The binder covers a mostly nonpolar helical face near the C-terminus of a pentraxin fusion protein-like sequence from Xenopus laevis, possibly one domain of that protein, along with neighbouring strand residues. Every structure and outcome here is a model's prediction, plausible but not verified by experiment.

The target sequence is: LFFLYLYIIEVNVARLGVASQSSTYNLDPMPGPDRAIDGSKQVNFYSHPCSHTSGDFEPWWRLDLKKSYMVKSVVIVNRMDCCSERLKGAQVHVGYSESNDNLLCGTITDVSQAIITLHCNWMEGRYVSVVIPGHKEFLSLCEVQRRGDWLNRTLELVHKLEYGVGI

The starting design, a 78-residue minibinder, is: PSEEEELEAMKREFRKRLAILKERVSKLKASPEFVETAQEVVQIFEDRMKRPEEIDMQEMIFAMAIIQRMFELVARNQ

The predicted pose of the binder on its target:
Amino acid sequence: LFFLYLYIIEVNVARLGVASQSSTYNLDPMPGPDRAIDGSKQVNFYSHPCSHTSGDFEPWWRLDLKKSYMVKSVVIVNRMDCCSERLKGAQVHVGYSESNDNLLCGTITDVSQAIITLHCNWMEGRYVSVVIPGHKEFLSLCEVQRRGDWLNRTLELVHKLEYGVGI
Amino acid sequence: PSEEEELEAMKREFRKRLAILKERVSKLKASPEFVETAQEVVQIFEDRMKRPEEIDMQEMIFAMAIIQRMFELVARNQ
């Protein structure tokens, strides 16, 4: 029981990065970029705020993982109380650039369900970004998750065993 | 055998290896930091195997490679 609690806390902390977005819609409470990584899968914006930009041209949201990770998939929880269609055509990128022009993981084509999975086929990168290209729009993300963390964590620990501990 | 049958066979083999690795790590005479780190790898694998239906072929191939490397590292540090 105690070890499970510590494992859950450590994994969650190790998986959290620093989020940013192109702008933040002026509301109270603020729908900042960290709303997309706060662990809530609620899809009603007024029950629990999601991240939300202003009406930018090509709005974006970006997660800095702080180091290189292999990304199996990205799971996005879309807003469903209204405006779910805004996310259609959004692109997800993974890579090493702080700009939003990294390698394309996938494009969101079906917004009929709140939970959208994009398969990144173990792309390696430090940054995960979501961008709506080519026009003005509001970008809102209720949750963004990356999959593959169990293998990334075990690889990190094995590397530590090889080069950092007890050799 | 189908890809699904091959995947299930790999999961069974992985479980066998994980049990052996766990036992060897529990008896390992290495630094506390090495032992603790090796135990964390075992724990992550055990936790993932609680929901084995969510593990695909690519993940199992990676996991099999990682556990093989763990056996090598543990053997070098006993």

The binder's second and third helices lie along target W150, L151, T154, L155, L157, V158 and L161. At the edges, binder E40 forms a salt bridge with target R153, binder R69 with target E162, and binder D56 and E59 with target K72. Each design modifies the running best, initially this starting design.

The first design combines F to L at position 34, V to K at position 41 and I to K at position 66. Predicted affinity falls sharply, and no reliable binding mode emerges. Binder F34 had rested on target L161, V41 on T154 and L157, and I66 on T154 and L155. Putting lysines against this largely nonpolar face is the likely cost, though no substitution is tested alone.

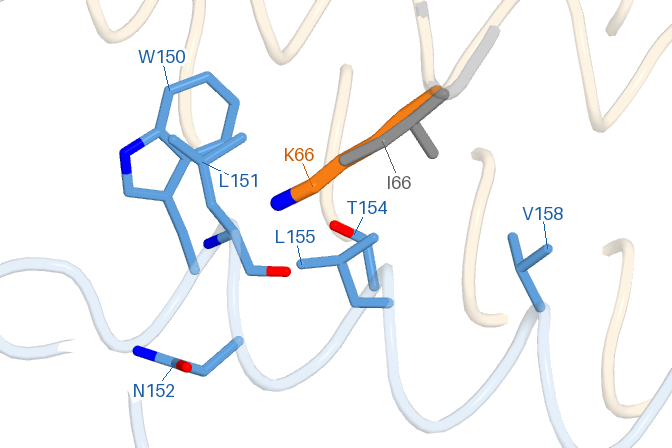
I to K at position 66, laid onto the earlier pose near target T154 and L155, with the old side chain gray, the new one orange and target residues blue. Only one of the repeated predictions is pictured each time, with dashes for its possible hydrogen bonds; the text goes by what most predictions agree on, which may be fewer bonds.

R to K at position 48 with Q to D at position 58 is predicted to be neutral. Lysine lies against target W150 as arginine did, both having long aliphatic stems. The shorter aspartate only grazes target W122, and binder E59 loses its salt bridge to target K72, at no evident net cost.

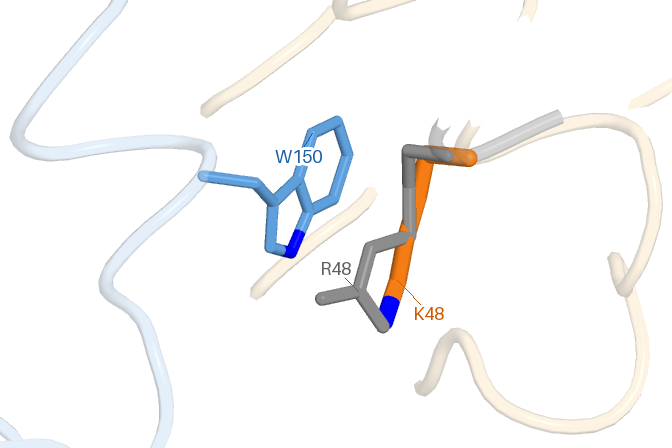
R to K at position 48, beside target W150.

R to P at position 48, together with L to F at position 73, is disfavored by the calculation. The model cannot place this binder with confidence. Proline may distort the second helix where R48 met target W150, or phenylalanine may crowd the site that L73 filled against target L161 and E162.

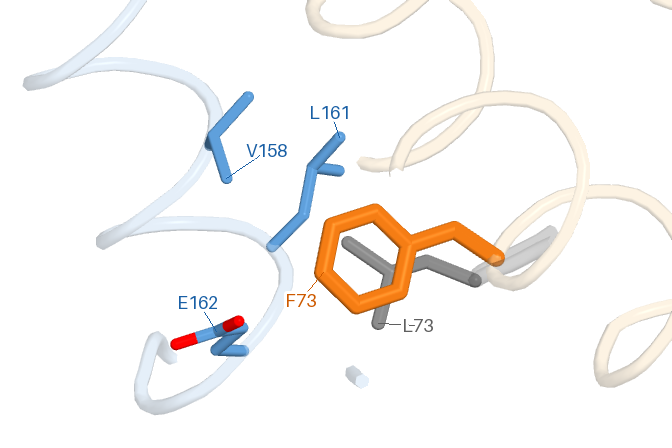
L to F at position 73, near target V158, L161 and E162.

With A to Q at position 65 and R to Q at position 69, predicted affinity holds steady. Binder Q65 just brushes target Y5. Q69 keeps the arginine's contact with target V158 but gives up the salt bridge to E162. Binder R76 takes over that pairing, which may compensate.

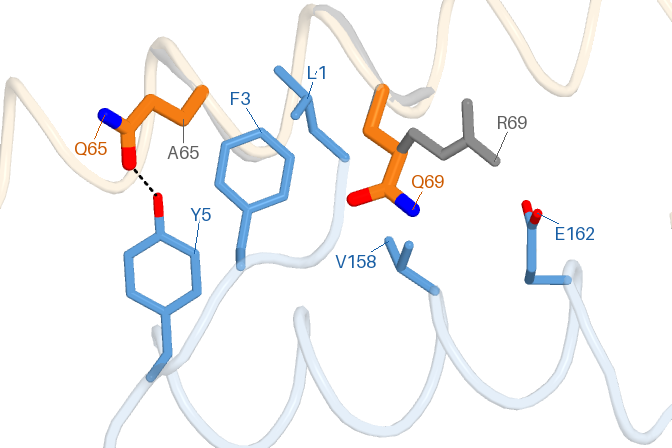
A to Q at position 65 and R to Q at position 69, with target Y5, V158 and E162.

Next come F to W at position 34, I to L at position 44 and R to Q at position 48, together predicted to be neutral. The tryptophan stays on target L161 and adds a hydrogen bond to its backbone. Leucine keeps target R153 and T154 but leaves W150, which glutamine still touches. Binder V41 and I66 slip off target T154, and F62 off W122, so gains and losses may cancel.

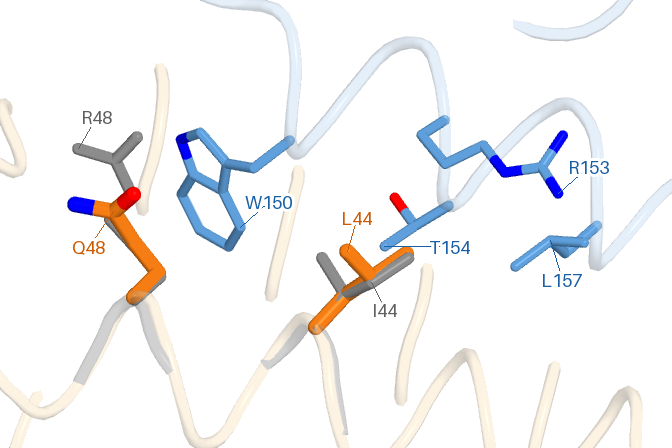
I to L at position 44 and R to Q at position 48, with target W150, R153 and T154.

The calculation is indifferent to R to I at position 48 paired with A to W at position 63. Isoleucine preserves the contact with target W150, and the tryptophan reaches beyond the alanine's W150 contact to target L151 and T154. Meanwhile, binder V41 and I44 lose target T154, suggesting that the bulky ring displaces packing as well as adding it.

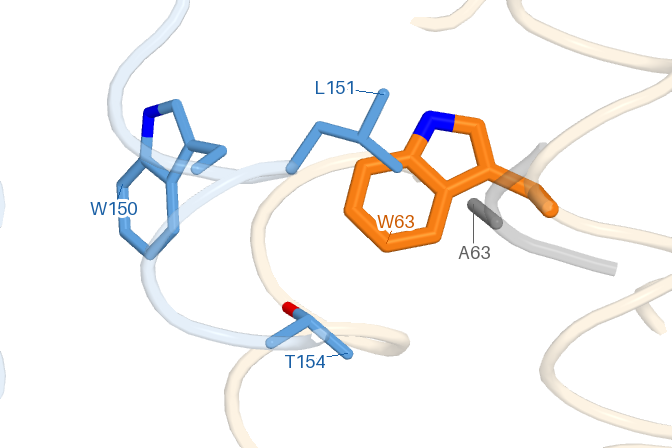
A to W at position 63, with target W150, L151 and T154.

The next design carries E to P at position 54, E to Q at position 59 and F to M at position 62. Predicted affinity rises, and it becomes the running best. Binder E59 had touched target K72, W122, W150 and L151, with a salt bridge to K72 and a hydrogen bond to W150; glutamine keeps only L151. Methionine likewise keeps L151 while releasing target M70 and W122, and proline makes no lasting contact.

Elsewhere, binder I44 gains target M70, and binder R51 hydrogen-bonds to target S68. Perhaps removing a charge and a rigid ring beside the nonpolar patch lets the binder settle differently, but the credit cannot be divided.

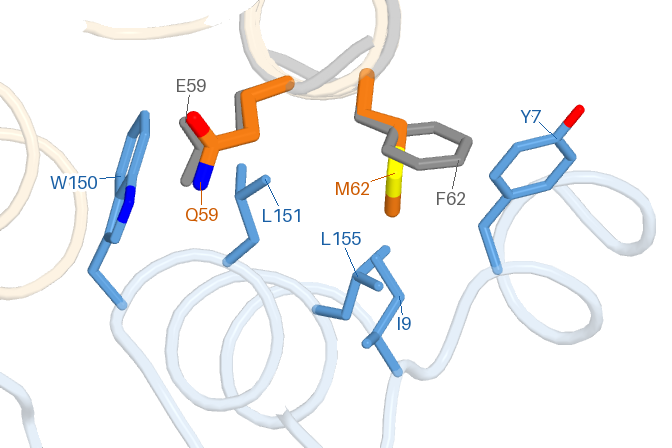
E to Q at position 59 and F to M at position 62, with target Y7, W150 and L151.

F to L at position 45, R to P at position 48 and Q to E at position 58 are jointly predicted to be deleterious. Leucine retains target W150 and T154, and position 58 had little contact to lose. Proline abandons target W150, and binder R51 moves from target S68 onto that ring. Both designs with proline here fare poorly, consistent with a disturbed helix, although neither isolates it.

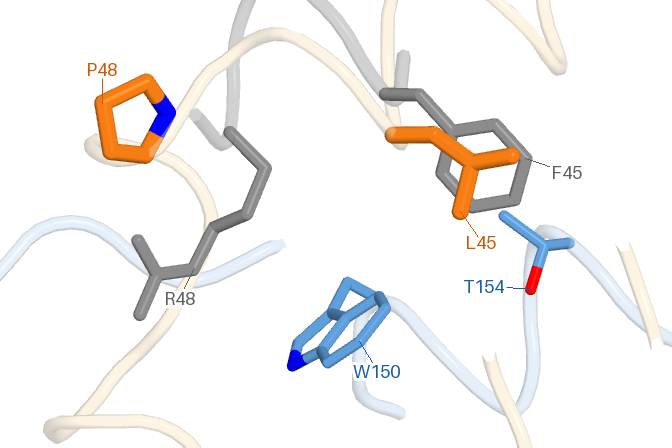
F to L at position 45 and R to P at position 48, with target W150 and T154.

A to Q at position 38 with E to K at position 53 is strongly disfavored by the calculation. Glutamine presses on target L161, which alanine hardly reached, while lysine loses the glutamate's contact with target K67, plausibly through charge repulsion. The whole binder shifts, separating its I44 from target M70, its R51 from target S68 and its own M70 from target L161.

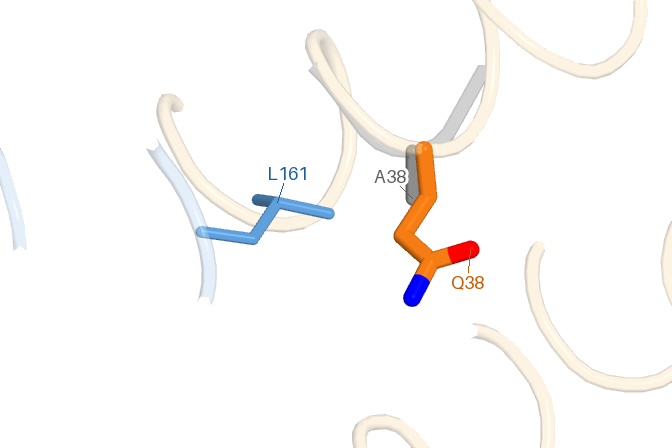
A to Q at position 38, beside target L161.

Predicted affinity falls with R to A at position 51 alone. The arginine lay against target S68 and hydrogen-bonded to it, whereas alanine makes no stable contact. This single substitution shows that the side chain matters in the model, probably because it is long and polar enough to reach from the binder's loop to the target.

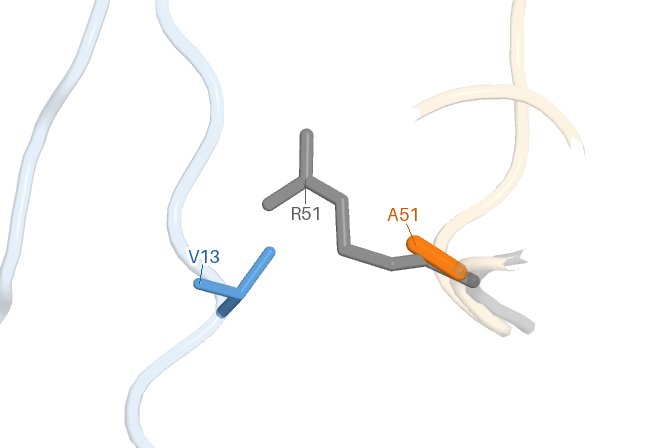
R to A at position 51, with target V13.

F to M at position 34 plus R to Y at position 51 is predicted to be strongly deleterious. Methionine still covers target L161, but tyrosine lies on target W122 in place of the S68 hydrogen bond, and binder I44 loses target M70. An aromatic ring seems a poor replacement for the arginine, though the methionine may share the cost.

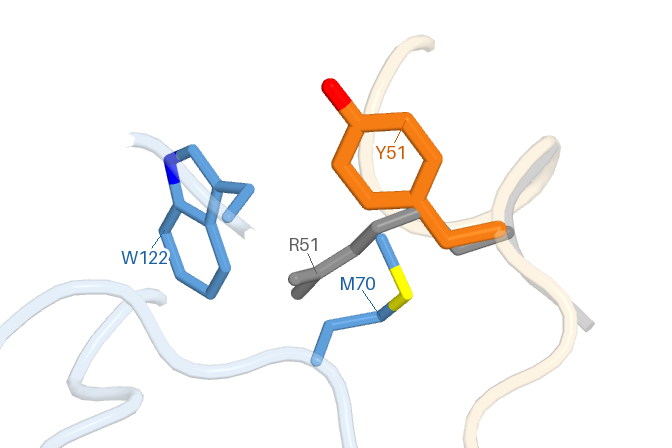
R to Y at position 51, with target M70 and W122.

The calculation disfavors the combination of I to M at position 44, I to N at position 55 and L to V at position 73. The methionine keeps target M70, W150 and R153 but loses T154, and valine keeps target L161 and E162. Asparagine scarcely meets target W150, which I55 had covered, and binder A63 also leaves it. Poorer burial of that ring may outweigh the contacts gained elsewhere.

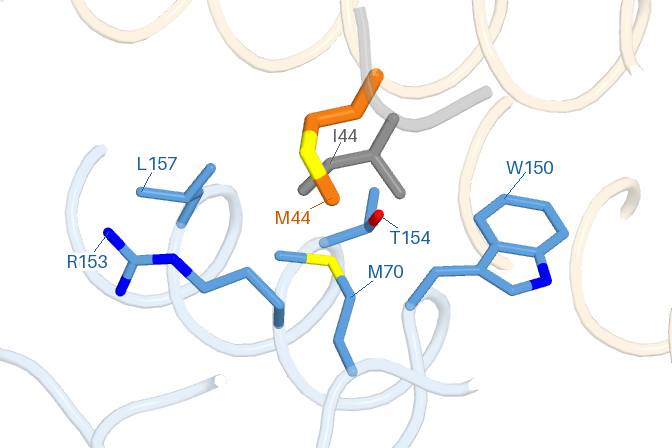
I to M at position 44, with target M70, W150, R153 and T154.

When S to G at position 31 accompanies I to W at position 44, predicted affinity falls steeply. No dependable pose is found. Binder S31 only skimmed target I167, whereas I44 sat among target M70, W150, R153 and T154, so an oversized ring in that enclosed site is the likelier cause.

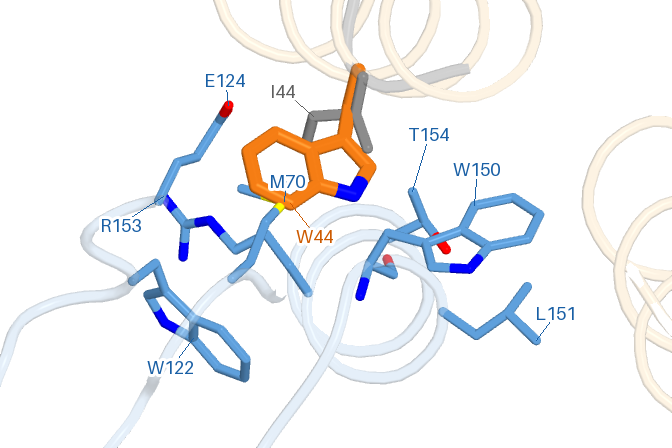
I to W at position 44, laid onto the earlier pose among target M70, W150, R153 and T154.

K to R at position 16, R to E at position 51 and Q to E at position 59 together are predicted to be deleterious. Position 16 stays outside the interface. Binder E59 recovers its old contacts, including the salt bridge to target K72, but E51 loses target S68 and binder I44 loses target M70. Removing R51 is costly by itself, so the effect of E59 remains unclear.

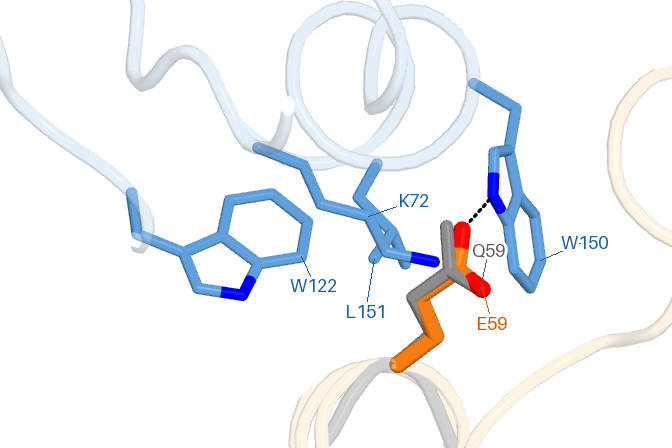
Q to E at position 59, with target K72, W122, W150 and L151.

D to N at position 47, on its own, is favored by the calculation and gives the new running best. The aspartate sat close to target E124, negative charge against negative charge. Asparagine is nearly the same size but uncharged, and it hydrogen-bonds to that glutamate, so a repulsion apparently becomes an attraction. The surroundings adjust: binder R51 trades its hydrogen bond to target S68 for contact with target Y96, and binder I44 eases off target W150.

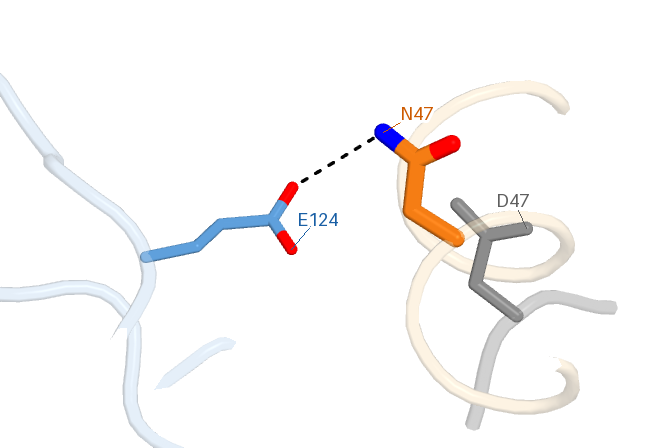
D to N at position 47, beside target E124.

Q to E at position 58 with L to I at position 73 leaves predicted affinity about the same. The glutamate loses only a faint touch on target Y7. Isoleucine keeps the leucine's contact with target E162 and also meets L161, a conservative exchange that brings no net gain.

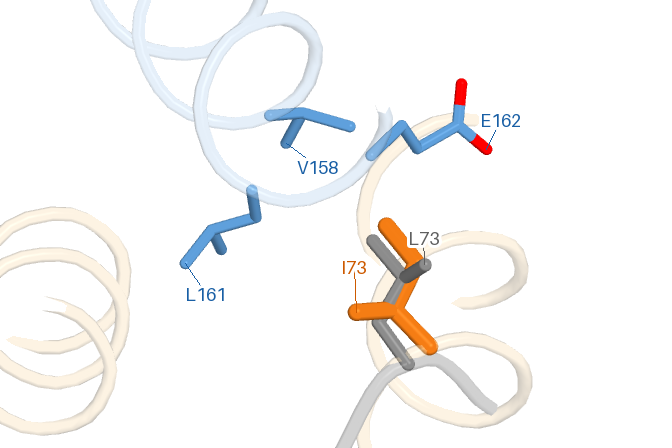
L to I at position 73, with target V158, L161 and E162.

P to E at position 54 with A to N at position 63 is predicted to be beneficial, and both are carried forward. Proline hardly touched target K66 and K67; glutamate lies against K67 and S68 and hydrogen-bonds to both the side chain and backbone of S68. Asparagine gives up the alanine's contact with target W150 and only grazes L151. Binder E33 also gains a salt bridge to target K160, while F45 loses target W150 and T154. The new hydrogen bonds are a plausible cause, though neither substitution is isolated.

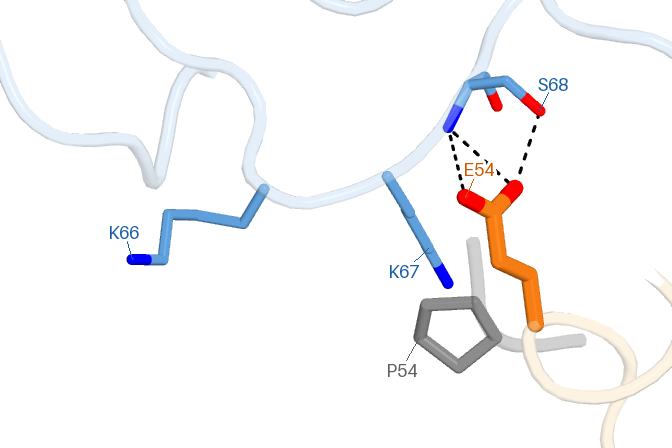
P to E at position 54, with target K66, K67 and S68.

This last design is the overall best, with a confidently modelled interface and a predicted affinity far above that of the start. It keeps N47, Q59, M62 and N63, while position 54 has returned to its original glutamate, now with different partners.

Its sequence is: PSEEEELEAMKREFRKRLAILKERVSKLKASPEFVETAQEVVQIFENRMKRPEEIDMQQMIMNMAIIQRMFELVARNQ

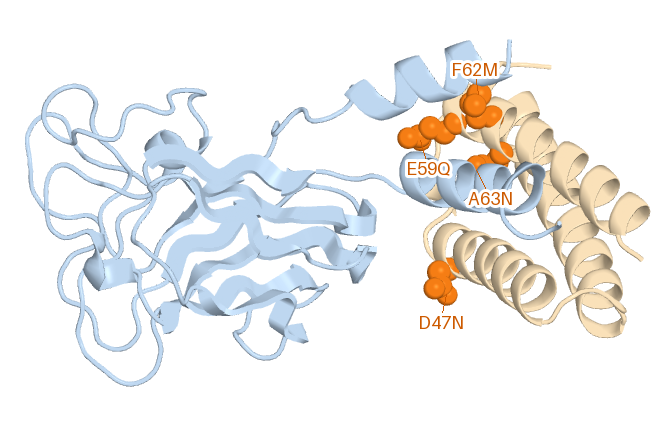
The final complex, with the target pale blue, the binder pale orange and side chains that differ from the start as orange spheres.

For this target, the predictions favor a largely nonpolar strip along its helix: binder F34, T37, A38 and V41 over target L157 and L161, and binder M62, I66 and M70 over target L151, L155, V158 and L161. Position 44 appears to suit a medium aliphatic side chain beside target W150 and T154, and position 73 leucine or isoleucine. Position 48 tolerates varied side chains that reach target W150.

Around that strip, they favor matched polar groups: an uncharged hydrogen-bond donor at position 47 for target E124, arginine at 51 for target Y96 or S68, and glutamate at 54 for target K67 and S68. Binder E33, E40 and R69 pair with target K160, R153 and E162, although such bridges can be dispensable, as the one from E59 is.

Single substitutions argue against aspartate at 47 and alanine at 51. Less certainly, since they come in combinations, the predictions disfavor lysine at 41, 53 or 66, proline at 48, tyrosine or glutamate at 51, and large rings at 44 or 73.